Client: The target is a BlaI/MecI/CopY family transcriptional regulator from Actinomycetota.

Target sequence: MPILGDLEHAVMDVLWARPAPTPVRDVHEELAQGREIAYTTVMTVLDRLAKKGVVARELDGRAWLYRPARSRLDLYVATITDALEGLTEEERAEVLGRVAAASPVV

Starting minibinder sequence: SEIDRLFERQFNQLMDYIDENFGDSPSDIRKSERWKHDLEVQNLFLAIEETESMEEAVAMFARIKQIFEEIRAQ

The two are predicted to dock like this:
Amino acid sequence: MPILGDLEHAVMDVLWARPAPTPVRDVHEELAQGREIAYTTVMTVLDRLAKKGVVARELDGRAWLYRPARSRLDLYVATITDALEGLTEEERAEVLGRVAAASPVV
Amino acid sequence: SEIDRLFERQFNQLMDYIDENFGDSPSDIRKSERWKHDLEVQNLFLAIEETESMEEAVAMFARIKQIFEEIRAQ
């Protein structure tokens, strides 16, 4: 699973916070409260996330509705698993142990 | 329905066109012709959602593609 860019992550945060499949205009409206962002940019980001299998979409009449296909934790697990590819089981355990012991703030 | 299948096909074709020709660069939208047309494109997609006319839907998808073709020609 490739690492999500900043905008892709912001889109996913909107979707993870919502209980129901969400149309593009609602995602754009939410993001536009905190940043200048084009509608077509939100649309293409959602399309790319759907192609990657990170979101699922369904057609409601002639509007696409989007929802997460992966939980936040599932994405983190997949990303970490990919980053640790090629390590031995002992090396993976060591890296994960160090991550768990690390503090984001001192 | 027939218009719903047309919508899905046309939408997917348009997204593939945009992805193939505008690539991975959403980063500085304000410097692009894409930003100048954003409200028109948004309004066209909203109109497509409401129309019951296949002819209108086809024309609106064609206009959106034309806009992106004009942006690409810059």

Consultant: Every structure and binding outcome here is a computed prediction, not a measurement.

Client: Are H37N and E49Q together tolerated without loss of affinity?

Consultant: Yes, and predicted affinity even improves. Binder Glu49 has a salt bridge to target Arg25 and a backbone hydrogen bond to target Arg62, whereas Gln49 simply rests against Arg62. Binder position 37 has no steady contact either way, so the contacts don't explain the gain. This mutant becomes the template for further substitutions.

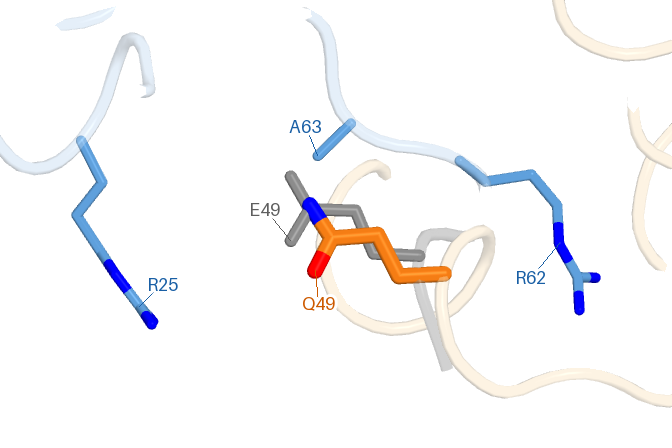
E49Q beside target Arg25, Arg62 and Ala63, with the old side chain gray, the new one orange and target residues blue. Throughout, dashed lines are the polar contacts of just the one model drawn; the description keeps to bonds found in a majority of the models.

Client: Is the D19T and R30L mutant an improvement?

Consultant: No, a large predicted regression, with no reliable bound structure. Binder Asp19 forms salt bridges with target Arg48 and Lys51, which threonine cannot do, while binder Arg30 only grazes target Thr41. Either substitution could be responsible.

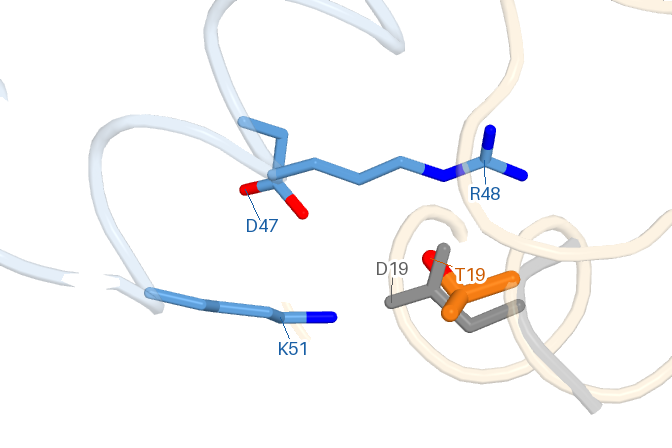
D19T laid onto the template's pose, with target Asp47, Arg48 and Lys51.

Client: Does F22A improve recognition of the target?

Consultant: No, predicted recognition worsens sharply. Neither side chain at this binder loop position steadily contacts the target, yet the pose shifts, and binder Gly23 and Asp38 lose hydrogen bonds to target Arg48 and Tyr39, respectively. Alanine may be too small to support the binder's own fold here.

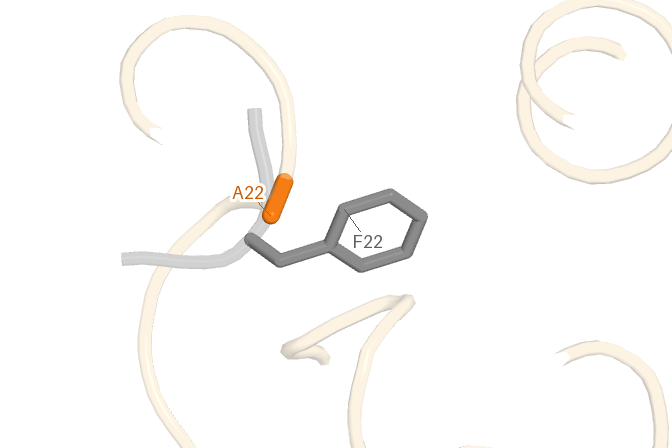
F22A, with no target residue near enough to be drawn.

Client: Does the binder bind better with I3Y and M15Y?

Consultant: No, it is predicted to bind far worse. In the binder's first helix, Tyr3 still meets target Arg62, and Tyr15 keeps target Met43 and Asp47 while adding Arg57. But the pose moves, breaking salt bridges from binder Asp4 and Asp16 to target Arg62 and Lys51. One or both rings may be too bulky.

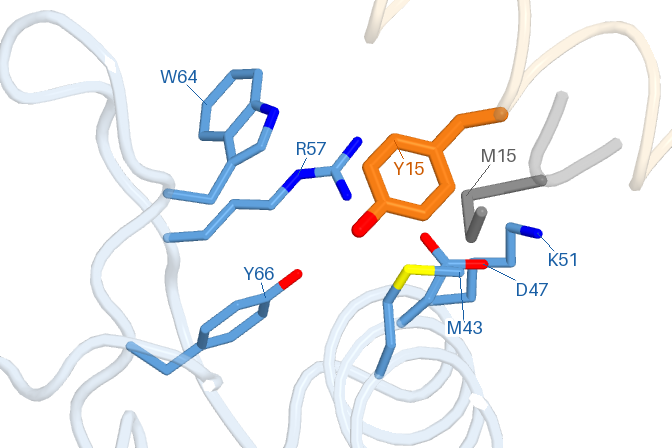
M15Y among target Met43, Asp47, Lys51, Arg57, Trp64 and Tyr66.

Client: Are W35N and F68S tolerated?

Consultant: No, predicted affinity falls steeply, and the binder cannot be placed with confidence. Its Phe68, in the fourth helix, lies against target Thr40, while its Trp35 has no steady target contact. Replacing both aromatics with small polar residues may weaken the binder's core.

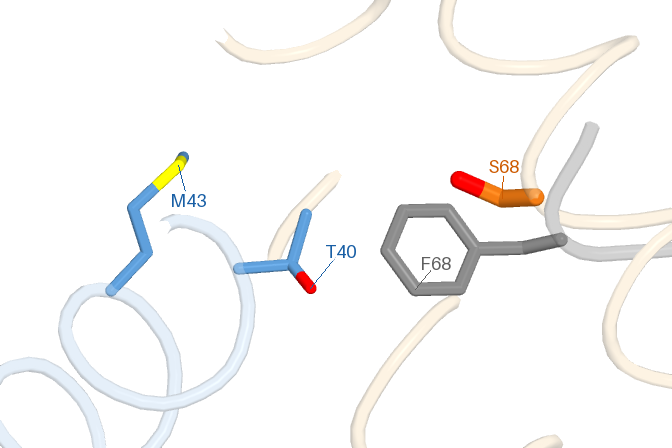
F68S near target Thr40 and Met43.

Client: Does M15H represent an improvement?

Consultant: No, a severe predicted regression, leaving no dependable pose. Binder Met15 fits against target Met43 and Asp47. As the Tyr15 mutant also suggests, this spot may suit a flexible, nonpolar chain better than a rigid ring with a polar group.

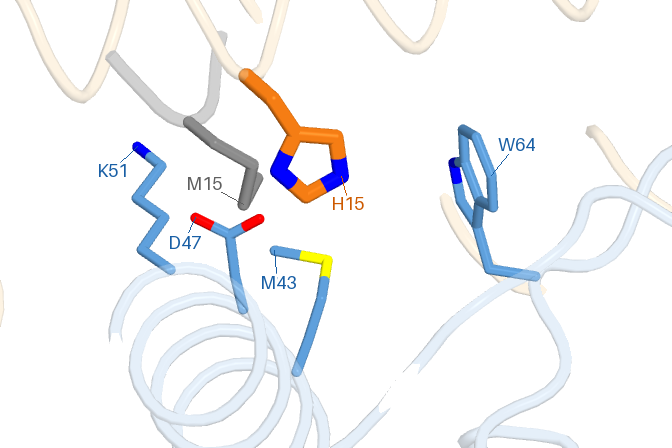
M15H with target Met43, Asp47, Lys51 and Trp64.

Client: Does F45T confer better recognition?

Consultant: No, modelled recognition worsens. Phe45, in the binder's third helix, covers target Met43; Thr45 instead hydrogen-bonds to target Tyr39. Binder Val41 picks up Met43, but binder Met15 loses it, and binder Asn12 loses its hydrogen bond to target Arg57. The new polar bond seems a poor trade for aromatic packing.

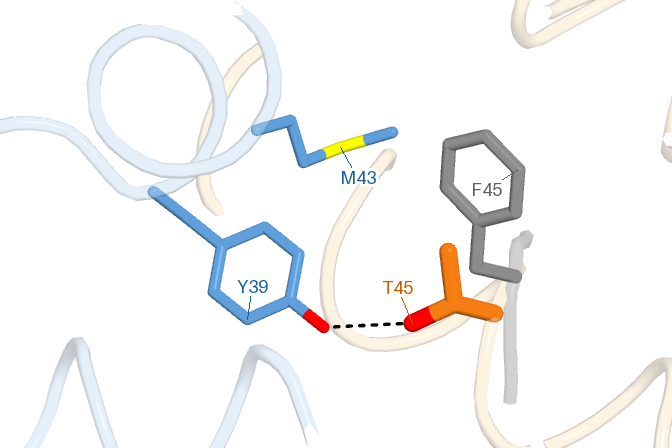
F45T beside target Tyr39 and Met43.

Client: Is binding better with K36L?

Consultant: Yes, predicted binding is better. Lys36, in the binder's second helix, has no steady contact, whereas Leu36 sits against target Thr40. The pose shifts, bringing binder Trp35 onto Thr40 too, and binder Asp4 and Met15 onto target Gly61 and Thr44, though binder Gly23 and Asp38 lose contacts. The gain may reflect this whole rearrangement. This mutant is the new template.

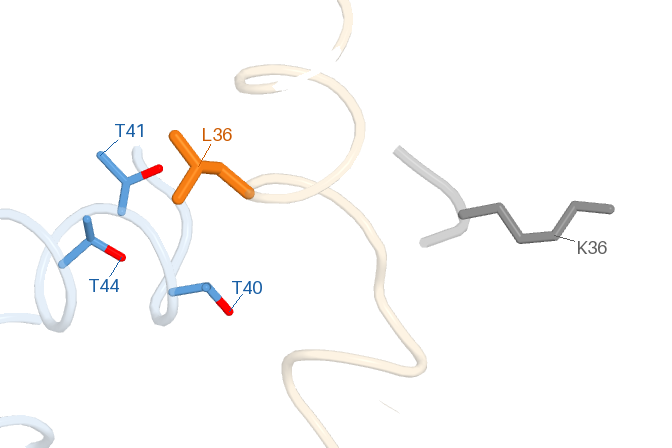
K36L with target Thr40, Thr41 and Thr44, the old binder laid onto the new pose.

Client: Can the template take L46D and E50D without losing affinity?

Consultant: No, the predicted loss is large, and no trustworthy pose emerges. Binder Leu46 leans on target Tyr39, while binder Glu50 only brushes target Arg62. A short, charged aspartate probably suits that aromatic ring poorly, though the two substitutions aren't separated.

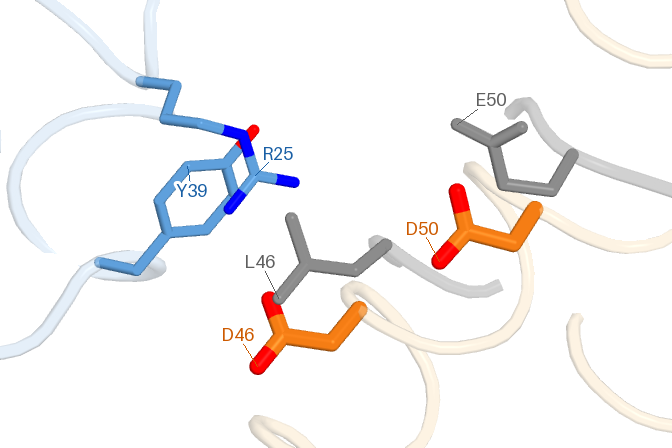
L46D and E50D with target Arg25 and Tyr39.

Client: Is the mutant with I3L, F22V, D38S and A57L an improvement?

Consultant: Yes, a predicted improvement. Binder Leu3 keeps the contact with target Arg62, which binder Leu57 now just reaches. Binder Val22 skims target Arg48, position 38 still has no steady contact, and binder Gln49 gains a backbone hydrogen bond to Arg62. Valine may supply bulk at 22 that alanine lacks. No single substitution can take the credit, and all four enter the template.

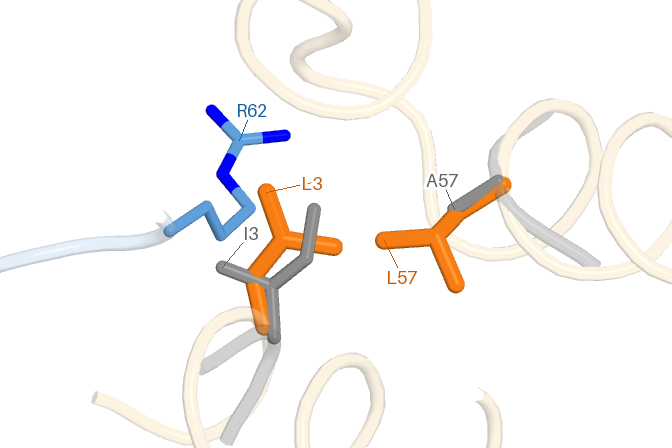
I3L and A57L around target Arg62.

Client: Does D4N improve recognition?

Consultant: No, predicted recognition is essentially unaffected. Binder Asn4 lies against target Gly61 just as Asp4 does, so the charge appears dispensable in this pose. The template keeps Asp4.

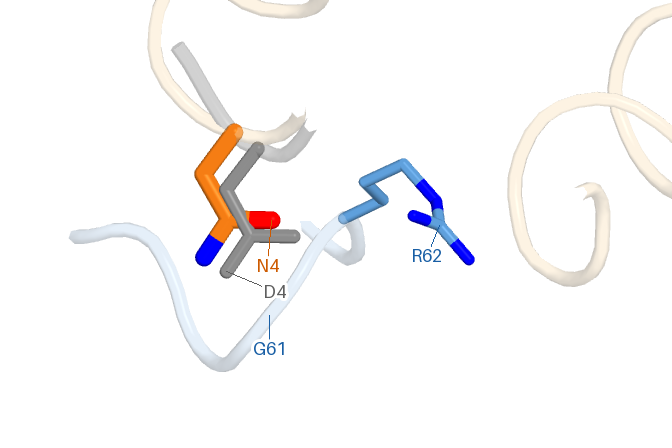
D4N beside target Gly61 and Arg62.

Client: Does the binder do better with F7L?

Consultant: No, computed binding is worse. Phe7, in the binder's first helix, spans target Leu59, Arg62 and Trp64. Leu7 keeps the first two but misses Trp64, and binder Asp4 leaves target Gly61. This patch seems to need the ring's reach as well as its nonpolar character.

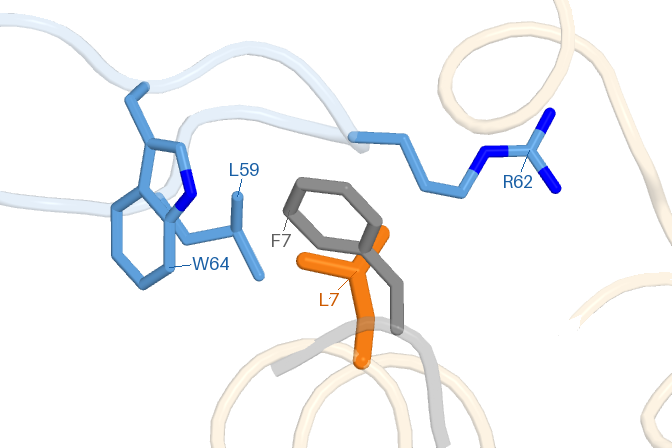
F7L with target Leu59, Arg62 and Trp64.

Client: Is the reversal L36K tolerated?

Consultant: Yes, with predicted affinity about unchanged. Binder Lys36 now contacts target Thr40, as leucine does, and adds Thr41, although it nears the like charge of target Arg48. Its long aliphatic stem may stand in for leucine in this template, so the earlier gain doesn't imply a strict need for leucine. Leu36 stays.

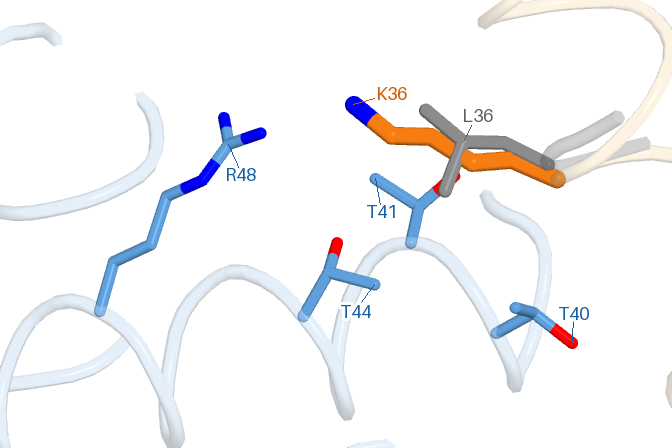
L36K near target Thr40, Thr41, Thr44 and Arg48.

Client: Do F11W, L36I, N37W and E52L make an improvement?

Consultant: No, a major predicted regression, without a credible bound arrangement. Binder Phe11 nestles against target Met43 and Trp64, and binder Leu36 against target Thr40; binder Asn37 and Glu52 hardly reach the target. Tryptophan may overcrowd position 11, but any of the four could contribute.

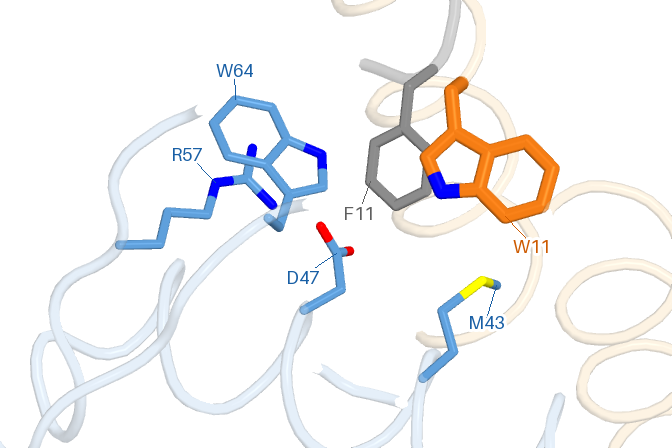
F11W laid onto the template's pose, with target Met43, Asp47, Arg57 and Trp64.

Client: Do D4E and D19Y confer improved recognition?

Consultant: No, modelled recognition stays about level. Binder Glu4 adds a hydrogen bond to the backbone of target Gly61. Binder Tyr19 gives up the salt bridges to lie across target Thr44, Asp47, Arg48 and Lys51, hydrogen-bonding to Asp47, while binder Met15 loses Thr44. Gains and losses may cancel, and the template is unchanged.

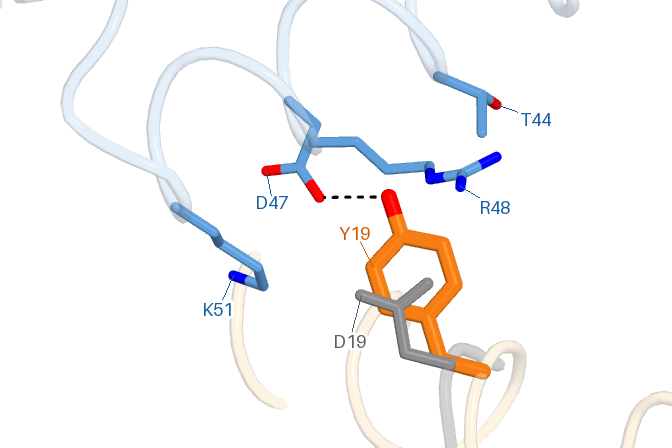
D19Y with target Thr44, Asp47, Arg48 and Lys51.

Client: Is binding better with D19Q alone?

Consultant: No, it is predicted to be about the same. Binder Gln19 replaces the salt bridges with a hydrogen bond to target Lys51, but also removes a negative charge near target Asp47, which may compensate. Lost salt bridges alone therefore seem unlikely to explain the D19T and R30L result. Asp19 stays.

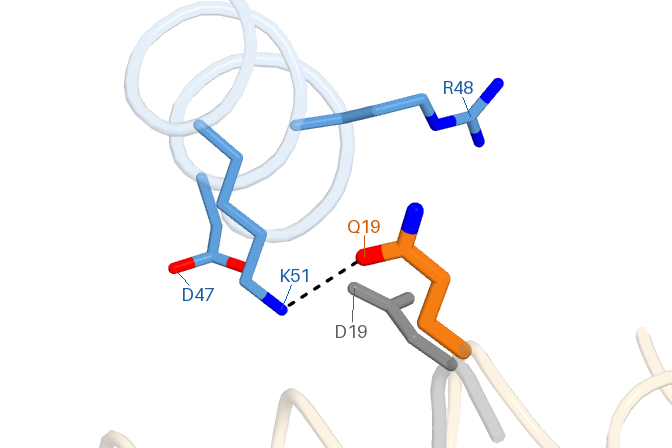
D19Q beside target Asp47, Arg48 and Lys51.

Client: Are L3G, F7H, E8D and D19Y tolerated together?

Consultant: No, expected affinity drops heavily, and the binder's placement becomes uncertain. Its Leu3, Phe7 and Glu8 together cover target Leu59, Arg62 and Trp64. Since Tyr19 is tolerated alongside Glu4, the smaller side chains at 3, 7 and 8 are likelier causes, and glycine may also loosen the helix.

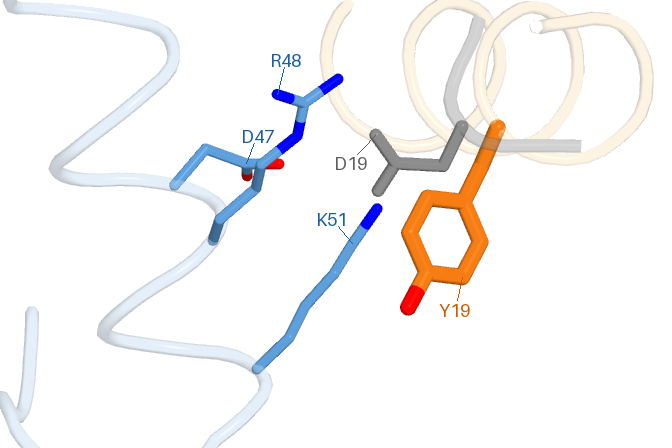
D19Y laid onto the template's pose, with target Asp47, Arg48 and Lys51.

Client: Which design is best overall?

Consultant: The template carrying I3L, F22V, K36L, H37N, D38S, E49Q and A57L. It is predicted to bind far better than the start, with a confidently modelled interface.

Its sequence: SELDRLFERQFNQLMDYIDENVGDSPSDIRKSERWLNSLEVQNLFLAIQETESMEELVAMFARIKQIFEEIRAQ

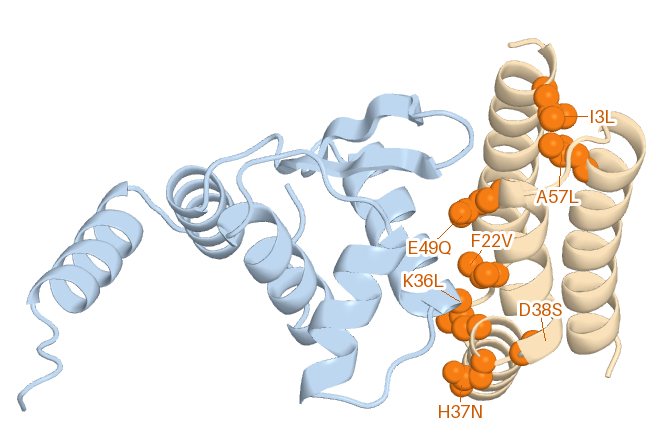
The whole final complex, with the target pale blue, the binder pale orange and side chains that differ from the start as orange spheres.

Client: What does this target want from a binder?

Consultant: The predictions favor well-fitted nonpolar side chains on the binder's first and third helices. That means Phe7 over target Leu59, Arg62 and Trp64; Phe11 against target Met43 and Trp64; flexible Met15 and aromatic Phe45 around that same methionine; and Leu46 on target Tyr39. Single substitutions support this at 7, 15 and 45, while the case for 11 and 46 rests on combined mutants.

Around that center, the favored design has polar links from binder Asn12, Asp16 and Gln49 to target Arg57, Lys51 and Tyr39, respectively. The binder's backbone at 48, 49 and 51 hydrogen-bonds to target Arg62, and its Trp35 and Leu36 cover target Thr40. There is latitude on the binder for asparagine at 4, glutamine at 19 or lysine at 36, and for Glu4 with Tyr19.

The predictions argue against shrinking binder Phe7 or Phe45, putting a polar ring at 15, or cutting position 22 down to alanine, even though it scarcely meets the target. More tentatively, they disfavor extra bulk at 11, negative charge at 46, and removing the aromatics at 35 and 68 together.